Fitting an antibody Fv to a helical face of a DUF3253 protein

An aspartate stands on the first helix of the target, a DUF3253 domain-containing protein, as a lone negative charge among leucines, a valine and several uncharged polar residues. This helical face, with nearby loop residues and part of a second helix, is the binding site for a designed antibody Fv. Nothing here has been measured: every structure and every effect is a computed prediction.

Target sequence: MSQLIEDTILVLLSQVRDGESISPNDVAKTIDRENWQRELPKIRAVIIGLARQEKLQVLRKGKPIEPEGFKGVYRVRLPVAE

Starting Fv: VH: EVQLVESGGGLVKPGGSLKLSCTASGFTFSDYDMSWVRQTPEKRLEWVAFISKDGSETYYPDTVKGRFTISRDNAENTLYLQMSSLKSEDTAIYYCARSVLDVLMYWGLGTTLTVSS VL: DIQMTQSPSSLSASLGGRVTITCKASQDIDNKLAWYQHKPGKGPRLLIHYAKSLFPGIPSRFSGSGSGRDYSFSISNLEPEDVATYYCLQFKNGYSFGAGTKLELK

Modelled complex:
Amino acid sequence: MSQLIEDTILVLLSQVRDGESISPNDVAKTIDRENWQRELPKIRAVIIGLARQEKLQVLRKGKPIEPEGFKGVYRVRLPVAE
Amino acid sequence: EVQLVESGGGLVKPGGSLKLSCTASGFTFSDYDMSWVRQTPEKRLEWVAFISKDGSETYYPDTVKGRFTISRDNAENTLYLQMSSLKSEDTAIYYCARSVLDVLMYWGLGTTLTVSS
Amino acid sequence: DIQMTQSPSSLSASLGGRVTITCKASQDIDNKLAWYQHKPGKGPRLLIHYAKSLFPGIPSRFSGSGSGRDYSFSISNLEPEDVATYYCLQFKNGYSFGAGTKLELK
Repeated sequence: MSQLIEDTILVLLSQVRDGESISPNDVAKTIDRENWQRELPKIRAVIIGLARQEKLQVLRKGKPIEPEGFKGVYRVRLPVAE
Repeated sequence: EVQLVESGGGLVKPGGSLKLSCTASGFTFSDYDMSWVRQTPEKRLEWVAFISKDGSETYYPDTVKGRFTISRDNAENTLYLQMSSLKSEDTAIYYCARSVLDVLMYWGLGTTLTVSS
Repeated sequence: DIQMTQSPSSLSASLGGRVTITCKASQDIDNKLAWYQHKPGKGPRLLIHYAKSLFPGIPSRFSGSGSGRDYSFSISNLEPEDVATYYCLQFKNGYSFGAGTKLELK
């Protein structure tokens, strides 16, 4: 299950310019267009795992945040140098 | 660990038929689109068939259309390629490959078809 | 159909060296290009997708660049395990492979 989500995130991030982000809704709609909302909890769990491994960053309002304990709307991107 | 293992290759006379299989393990097979790609004796790679994850869409290049049929059994984690009206130019190593958004990410080991008169 | 012109057809280089392989598409492919390594008896191995994105587990000495119709692939700090044939693949419209580049060590 998480393999498909991870593969999808990887490909979607490869389509955007350096430093740009994608939304978890884009990932969900790619996996299941008709019932995408039910995929969001699994996608969040995969994203948190990847962020802990420093394979991506979670953003809120354009700023990187800690991957644990966040709430609300977020986006993800590939890590950028500080 | 992702594994794709092709089988069913062999020696066939021109005009003959053969069915290849590809058995998948280490991932949820029904989540992925699949393709067959072949390598000719000249070391060229050629895509020969695509099937969507639910089996509802299939595509072929003109070189094999009408002669090859891709299919899948998601309950058995198996991909198939039924080949008929085989020609000497169909001689190749045949690989199955899984994809997401058209990126061929993992490939099998290959099985060899030889079509010889 | 989109044609991929890959060059050179073969390369010979020294350990620790650097090589570059190119692919030119017959039309704009919008970075929908992948690079593969292929060794006899094994399936092709994805190295780079979307022109420059390194696939997980692939060493950073592999790199890709380019846009539009013109794409390049490089290996730095060559190692013995890099002896293989390398292919580009466009996936903008159908699938078309370059003819391959056989890499050997001196």

The prefixes H: and L: mark the heavy and light chains, and residues without a prefix belong to the target. Numbering runs sequentially along each chain and follows no antibody scheme.

In the starting model the aspartate, D7, forms a salt bridge with H:R98 and a hydrogen bond with H:Y32. CDR-H1 covers Q3 and L4, CDR-H3 reaches across to V11, L12 and T30, and CDR-L2 lies along L10, S14, Q15 and D18. Each step mutates the best design so far and is judged against it.

The first step combines H:Y32F, H:L101M and L:K32R, and the predicted affinity for the target rises. In CDR-H1, removing the tyrosine hydroxyl costs the hydrogen bonds to D7 and the L4 backbone, but the ring still rests on L4 and now on Q3 too. In CDR-H3, methionine covers V11, L12 and T30 as leucine did, and its flexible chain may fit this largely nonpolar patch more easily. Position L:32 has no lasting contact before or after. The gain cannot be assigned to one mutation, and all three are carried forward.

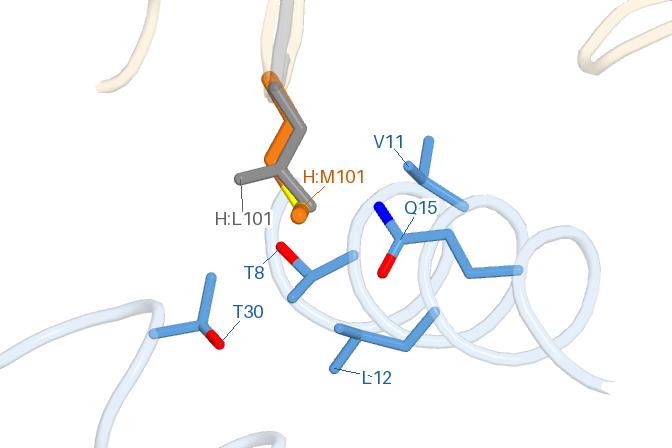
H:L101M beside V11, L12 and T30, with the old side chain in gray, the new one in orange and target residues in blue. Throughout, dashed lines are the polar contacts of just the one model drawn; the text counts only contacts that most of the models share.

The H:F27Y, H:D31L, H:F32L mutant looks like a large step backward in predicted binding. All three positions lie in CDR-H1, where H:F27 grazes Q3, H:D31 rests on L4 and H:F32 meets both. Leucines might seem natural partners for L4, yet the mutant has no reliable placement on the target. The loop may depend on shape more than on hydrophobicity, and the mutations are dropped.

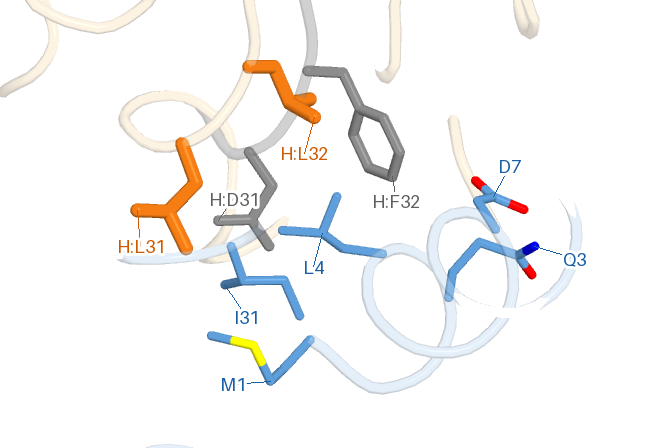
H:D31L and H:F32L near M1, Q3, L4 and D7.

With H:F27N, H:D31W and H:M105K in place, the binder is predicted to fall far short of the best design so far. Its position is too uncertain to give new contacts. Lysine could in principle pair with D7, which H:M105 lies against, but it brings a positive charge near H:R98. Meanwhile CDR-H1 loses one ring and gains a bulkier one by L4. Any of these could be responsible, and none is kept.

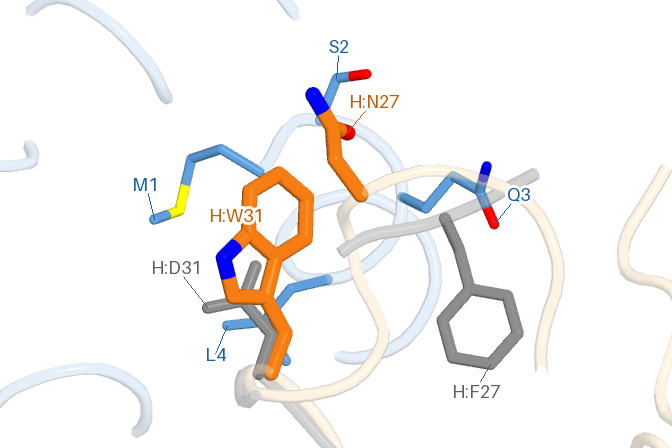
H:D31W and H:F27N near M1, Q3 and L4, with the variant laid onto the earlier design's pose.

What the H:V103L, L:Y50G, L:F55L variant does to predicted binding is reduce it. In CDR-L2, L:Y50 covers V11, S14 and Q15 and hydrogen-bonds to Q15, whereas glycine only brushes S14. Leucine at L:55 loses the phenylalanine's hold on L10, while H:103 skims V11 with either side chain. New contacts from H:V100 to T8 and from L:H49 to S14 apparently fail to repay the loss of two rings, and the variant is set aside.

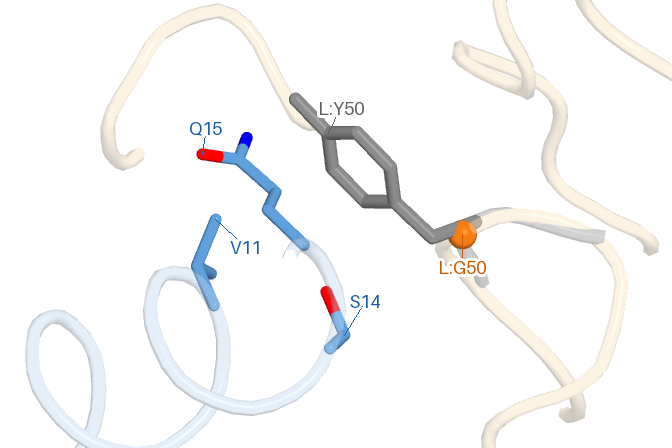
L:Y50G beside V11, S14 and Q15.

With H:F27N, H:D31L and H:F32I, the predicted affinity falls sharply. The complex has no well-defined arrangement, so the design stays as it is. As in the second step, aliphatic side chains replace the aspartate and ring that meet L4, which again suggests that hydrophobicity alone is insufficient there, although H:27 also changes both times.

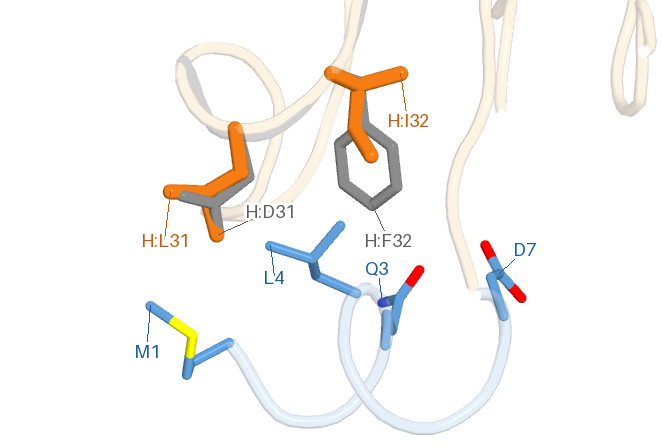
H:D31L and H:F32I near Q3, L4 and D7, with the variant laid onto the earlier design's pose.

The single mutant H:K53H looks like a step backward in computed binding. This CDR-H2 lysine, which hydrogen-bonds to the I31 backbone in the starting model, only just reaches I31 in the best design so far. Histidine makes no steady contact, probably because it is shorter and stiffer. The lysine stays.

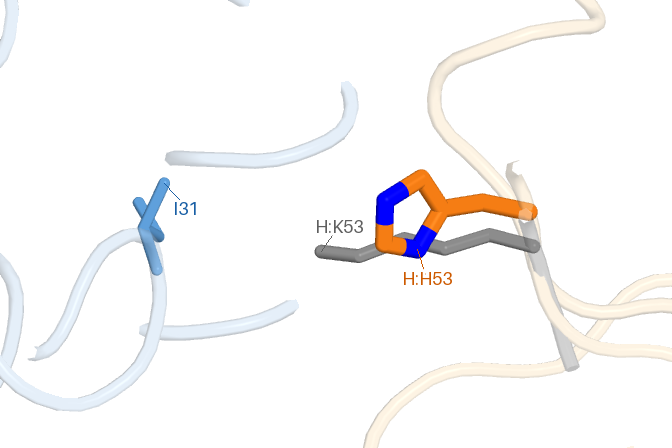
H:K53H near I31.

With H:M101F, H:M105L and L:Y50L in place, the modelled binder badly underperforms the best design so far. No dependable pose emerges. A rigid ring may crowd the V11, L12 and T30 patch that accepts leucine or methionine, but the side chains facing D7 and Q15 change too, so the cause is unresolved. All three are discarded.

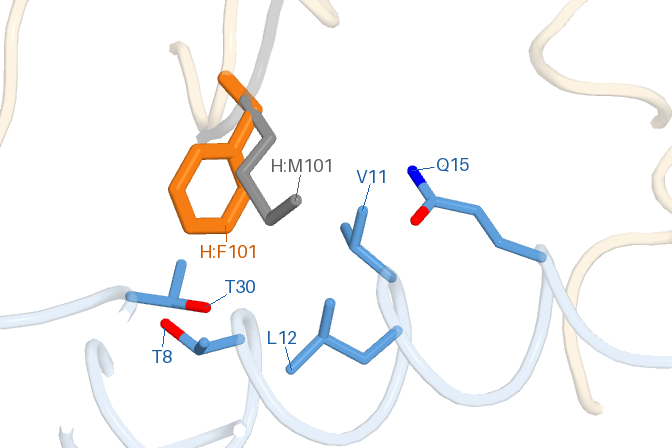
H:M101F among T8, V11, L12, Q15 and T30.

The effect of H:R98L is to weaken predicted binding. Arginine, at the base of CDR-H3, supplies both the salt bridge to D7 and a hydrogen bond to Q3. Leucine can make neither and loses touch with the target, and the Fv adopts a different pose. The arginine therefore seems to help set the binder's orientation, and it is retained.

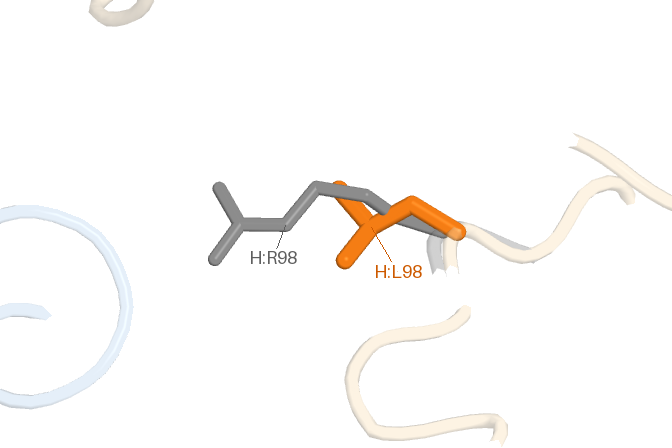
H:R98L with the old binder laid onto the new pose, where no target residue is close enough to be drawn.

With H:D102N, H:V103L and L:Y50E, the computed affinity rises. Glutamate at L:50 still lies against S14 and Q15, though it gives up the V11 contact and the hydrogen bond to Q15, and L:R32 now reaches Q15. A polar side chain plausibly suits this polar end of the helix. H:102 remains out of contact, but shedding its negative charge may help near an acidic target face. H:103 still just grazes V11. The individual contributions are unknown, and all three join the best design so far.

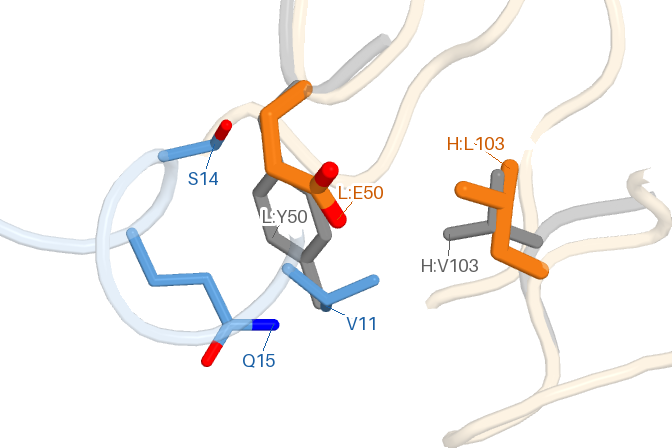
L:Y50E and H:V103L near V11, S14 and Q15.

The H:G26K, H:F27W, H:V100A mutant looks like a major setback for predicted binding. It cannot be placed with confidence and is not kept. H:G26 hydrogen-bonds to Q3 through its backbone, which may need the conformational freedom of glycine. Tryptophan adds bulk next door, and alanine shortens the side chain resting on D7.

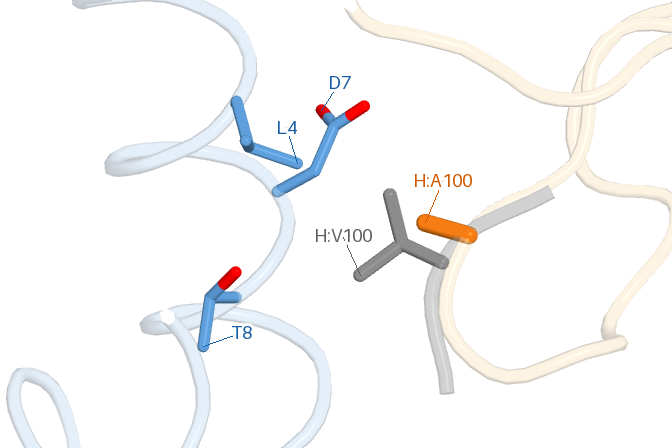
H:V100A near L4, D7 and T8.

With H:K53H introduced again, now into this newer design, the binder is expected to trail the best design so far by a wide margin. Here the lysine hydrogen-bonds to the I31 backbone, and the histidine mutant finds no convincing pose. Two isolated comparisons now favor keeping lysine, presumably for its reach and its amino group.

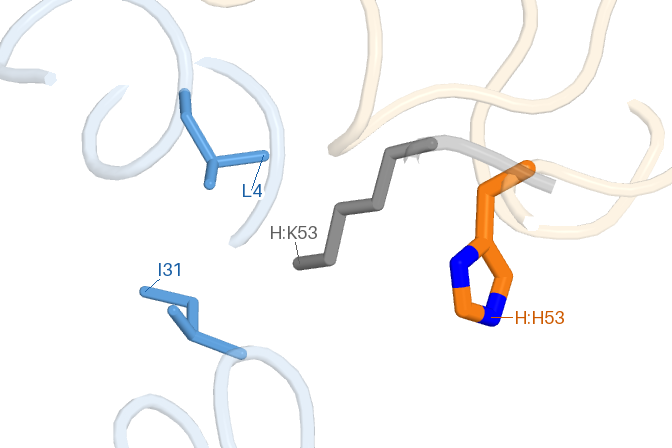
H:K53H near L4 and I31.

The H:F32Y, H:M105I, L:E50Y variant greatly reduces predicted binding. It has no trustworthy pose and is dropped. Both tyrosines contact the target in the starting design, which casts suspicion on the branched isoleucine replacing methionine against D7. However, the tyrosines now have different neighbors, so this remains an inference.

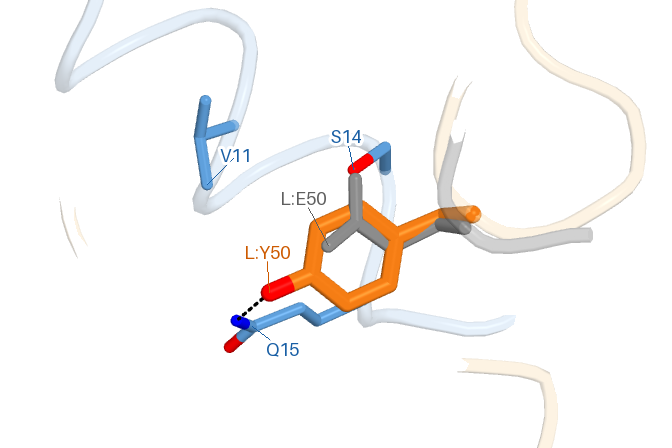
L:E50Y beside V11, S14 and Q15.

With H:G26W, H:F27D and H:V100L, the predicted affinity drops steeply. The Fv's placement is again uncertain, and the mutations are left behind. A large ring replaces the glycine by Q3, a charge replaces a phenylalanine that may support CDR-H1, and the side chain over D7 grows. Both smaller and larger replacements for H:V100 have now fared badly, but each alongside changes at H:26 and H:27.

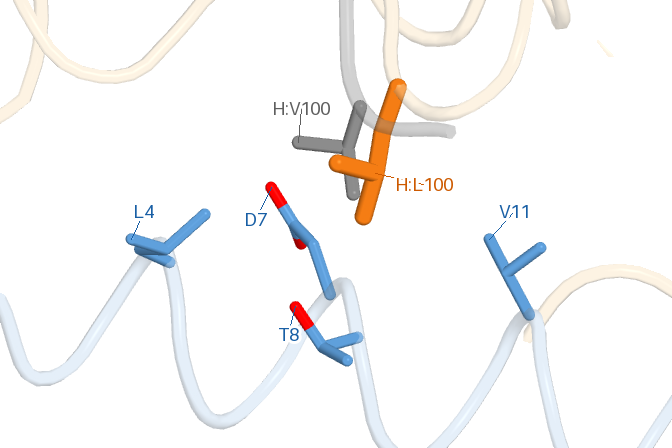
H:V100L near L4, D7, T8 and V11.

The H:E57R mutant looks like an improvement in predicted binding. Neither side chain at this CDR-H2 position makes steady contact with the target, so direct contacts do not explain the gain. A longer-range benefit from reversing the charge is possible. The mutation is carried forward.

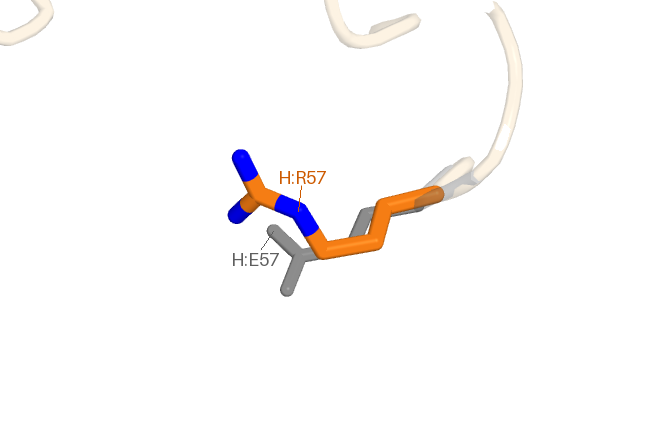
H:E57R, with no target residue close enough to be drawn.

With H:D31S, H:V100T and L:R32Y in place, the binder is predicted to do far worse than the best design so far. In that design H:D31 hydrogen-bonds to the M1 backbone and lies against M1 and L4, H:V100 covers D7 and T8, and L:R32 meets Q15. Serine shortens the first side chain, threonine makes the second polar, and tyrosine removes the charge of the third. No clear pose remains to separate these effects, and none of the mutations is adopted.

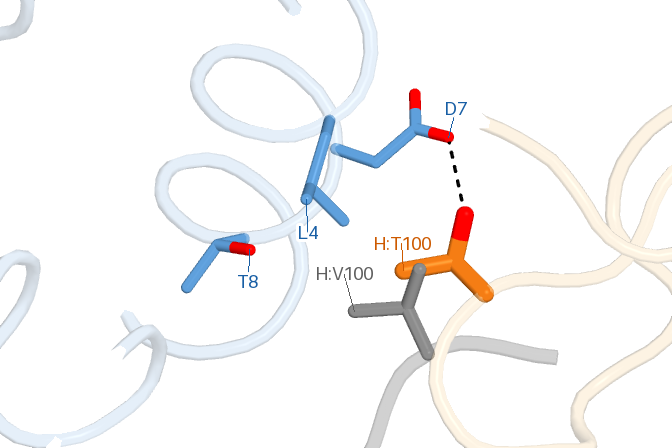
H:V100T near L4, D7 and T8.

What the H:G26N, H:F32S, H:R98T variant does to computed binding is cut it severely. The Fv has no assured position, and the variant is discarded. All three original residues engage Q3, and the small replacements at H:32 and H:98 also remove the ring on L4 and the charge paired with D7. The result agrees with that of H:R98L.

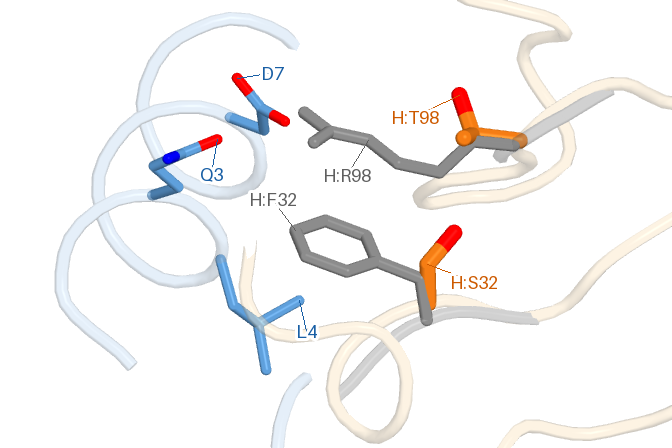
H:F32S and H:R98T near Q3, L4 and D7, with the variant laid onto the earlier design's pose.

The best design overall carries H:Y32F, H:E57R, H:L101M, H:D102N, H:V103L, L:K32R and L:Y50E. It is predicted to bind far better than the starting Fv, with moderate confidence in the modelled interface.

Final Fv: VH: EVQLVESGGGLVKPGGSLKLSCTASGFTFSDFDMSWVRQTPEKRLEWVAFISKDGSRTYYPDTVKGRFTISRDNAENTLYLQMSSLKSEDTAIYYCARSVMNLLMYWGLGTTLTVSS VL: DIQMTQSPSSLSASLGGRVTITCKASQDIDNRLAWYQHKPGKGPRLLIHEAKSLFPGIPSRFSGSGSGRDYSFSISNLEPEDVATYYCLQFKNGYSFGAGTKLELK

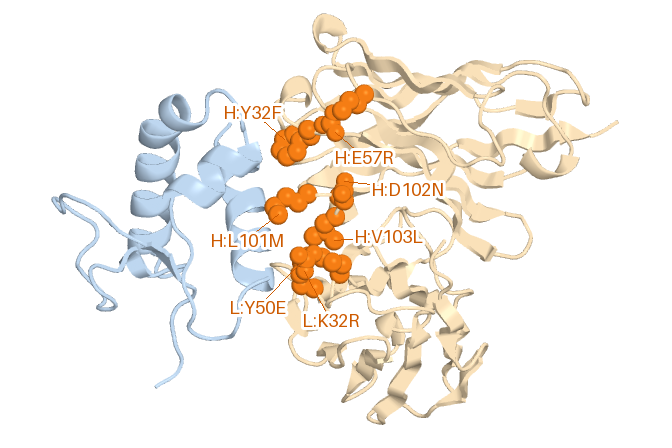
The whole final complex, with the target in pale blue, the binder in pale orange and the side chains that differ from the start as orange spheres.

The predictions favor a binder that meets D7 and Q3 with arginine at H:98 and reaches the I31 backbone with lysine at H:53. These preferences rest on single mutations, as does that for arginine over glutamate at H:57, outside the contact surface.

The other preferences come from combined mutations and modelled contacts, and are less certain. Around M1, Q3 and L4, the predictions favor glycine at H:26, aspartate at H:31 and phenylalanine at H:27 and H:32. The middle of the helix suits medium-sized nonpolar side chains: valine at H:100 over D7 and T8, methionine at H:105 against D7, and methionine at H:101 on V11, L12 and T30. The light chain covers L10 with L:H49, L:F55 and L:P56, then turns polar, with L:E50, L:S53 and L:R32 around S14 and Q15, and L:K52 paired with D18. The predictions argue against rebuilding CDR-H1 at several positions at once, stripping CDR-L2 of its packing side chains, shortening H:K53, or leaving D7 without its positive partner.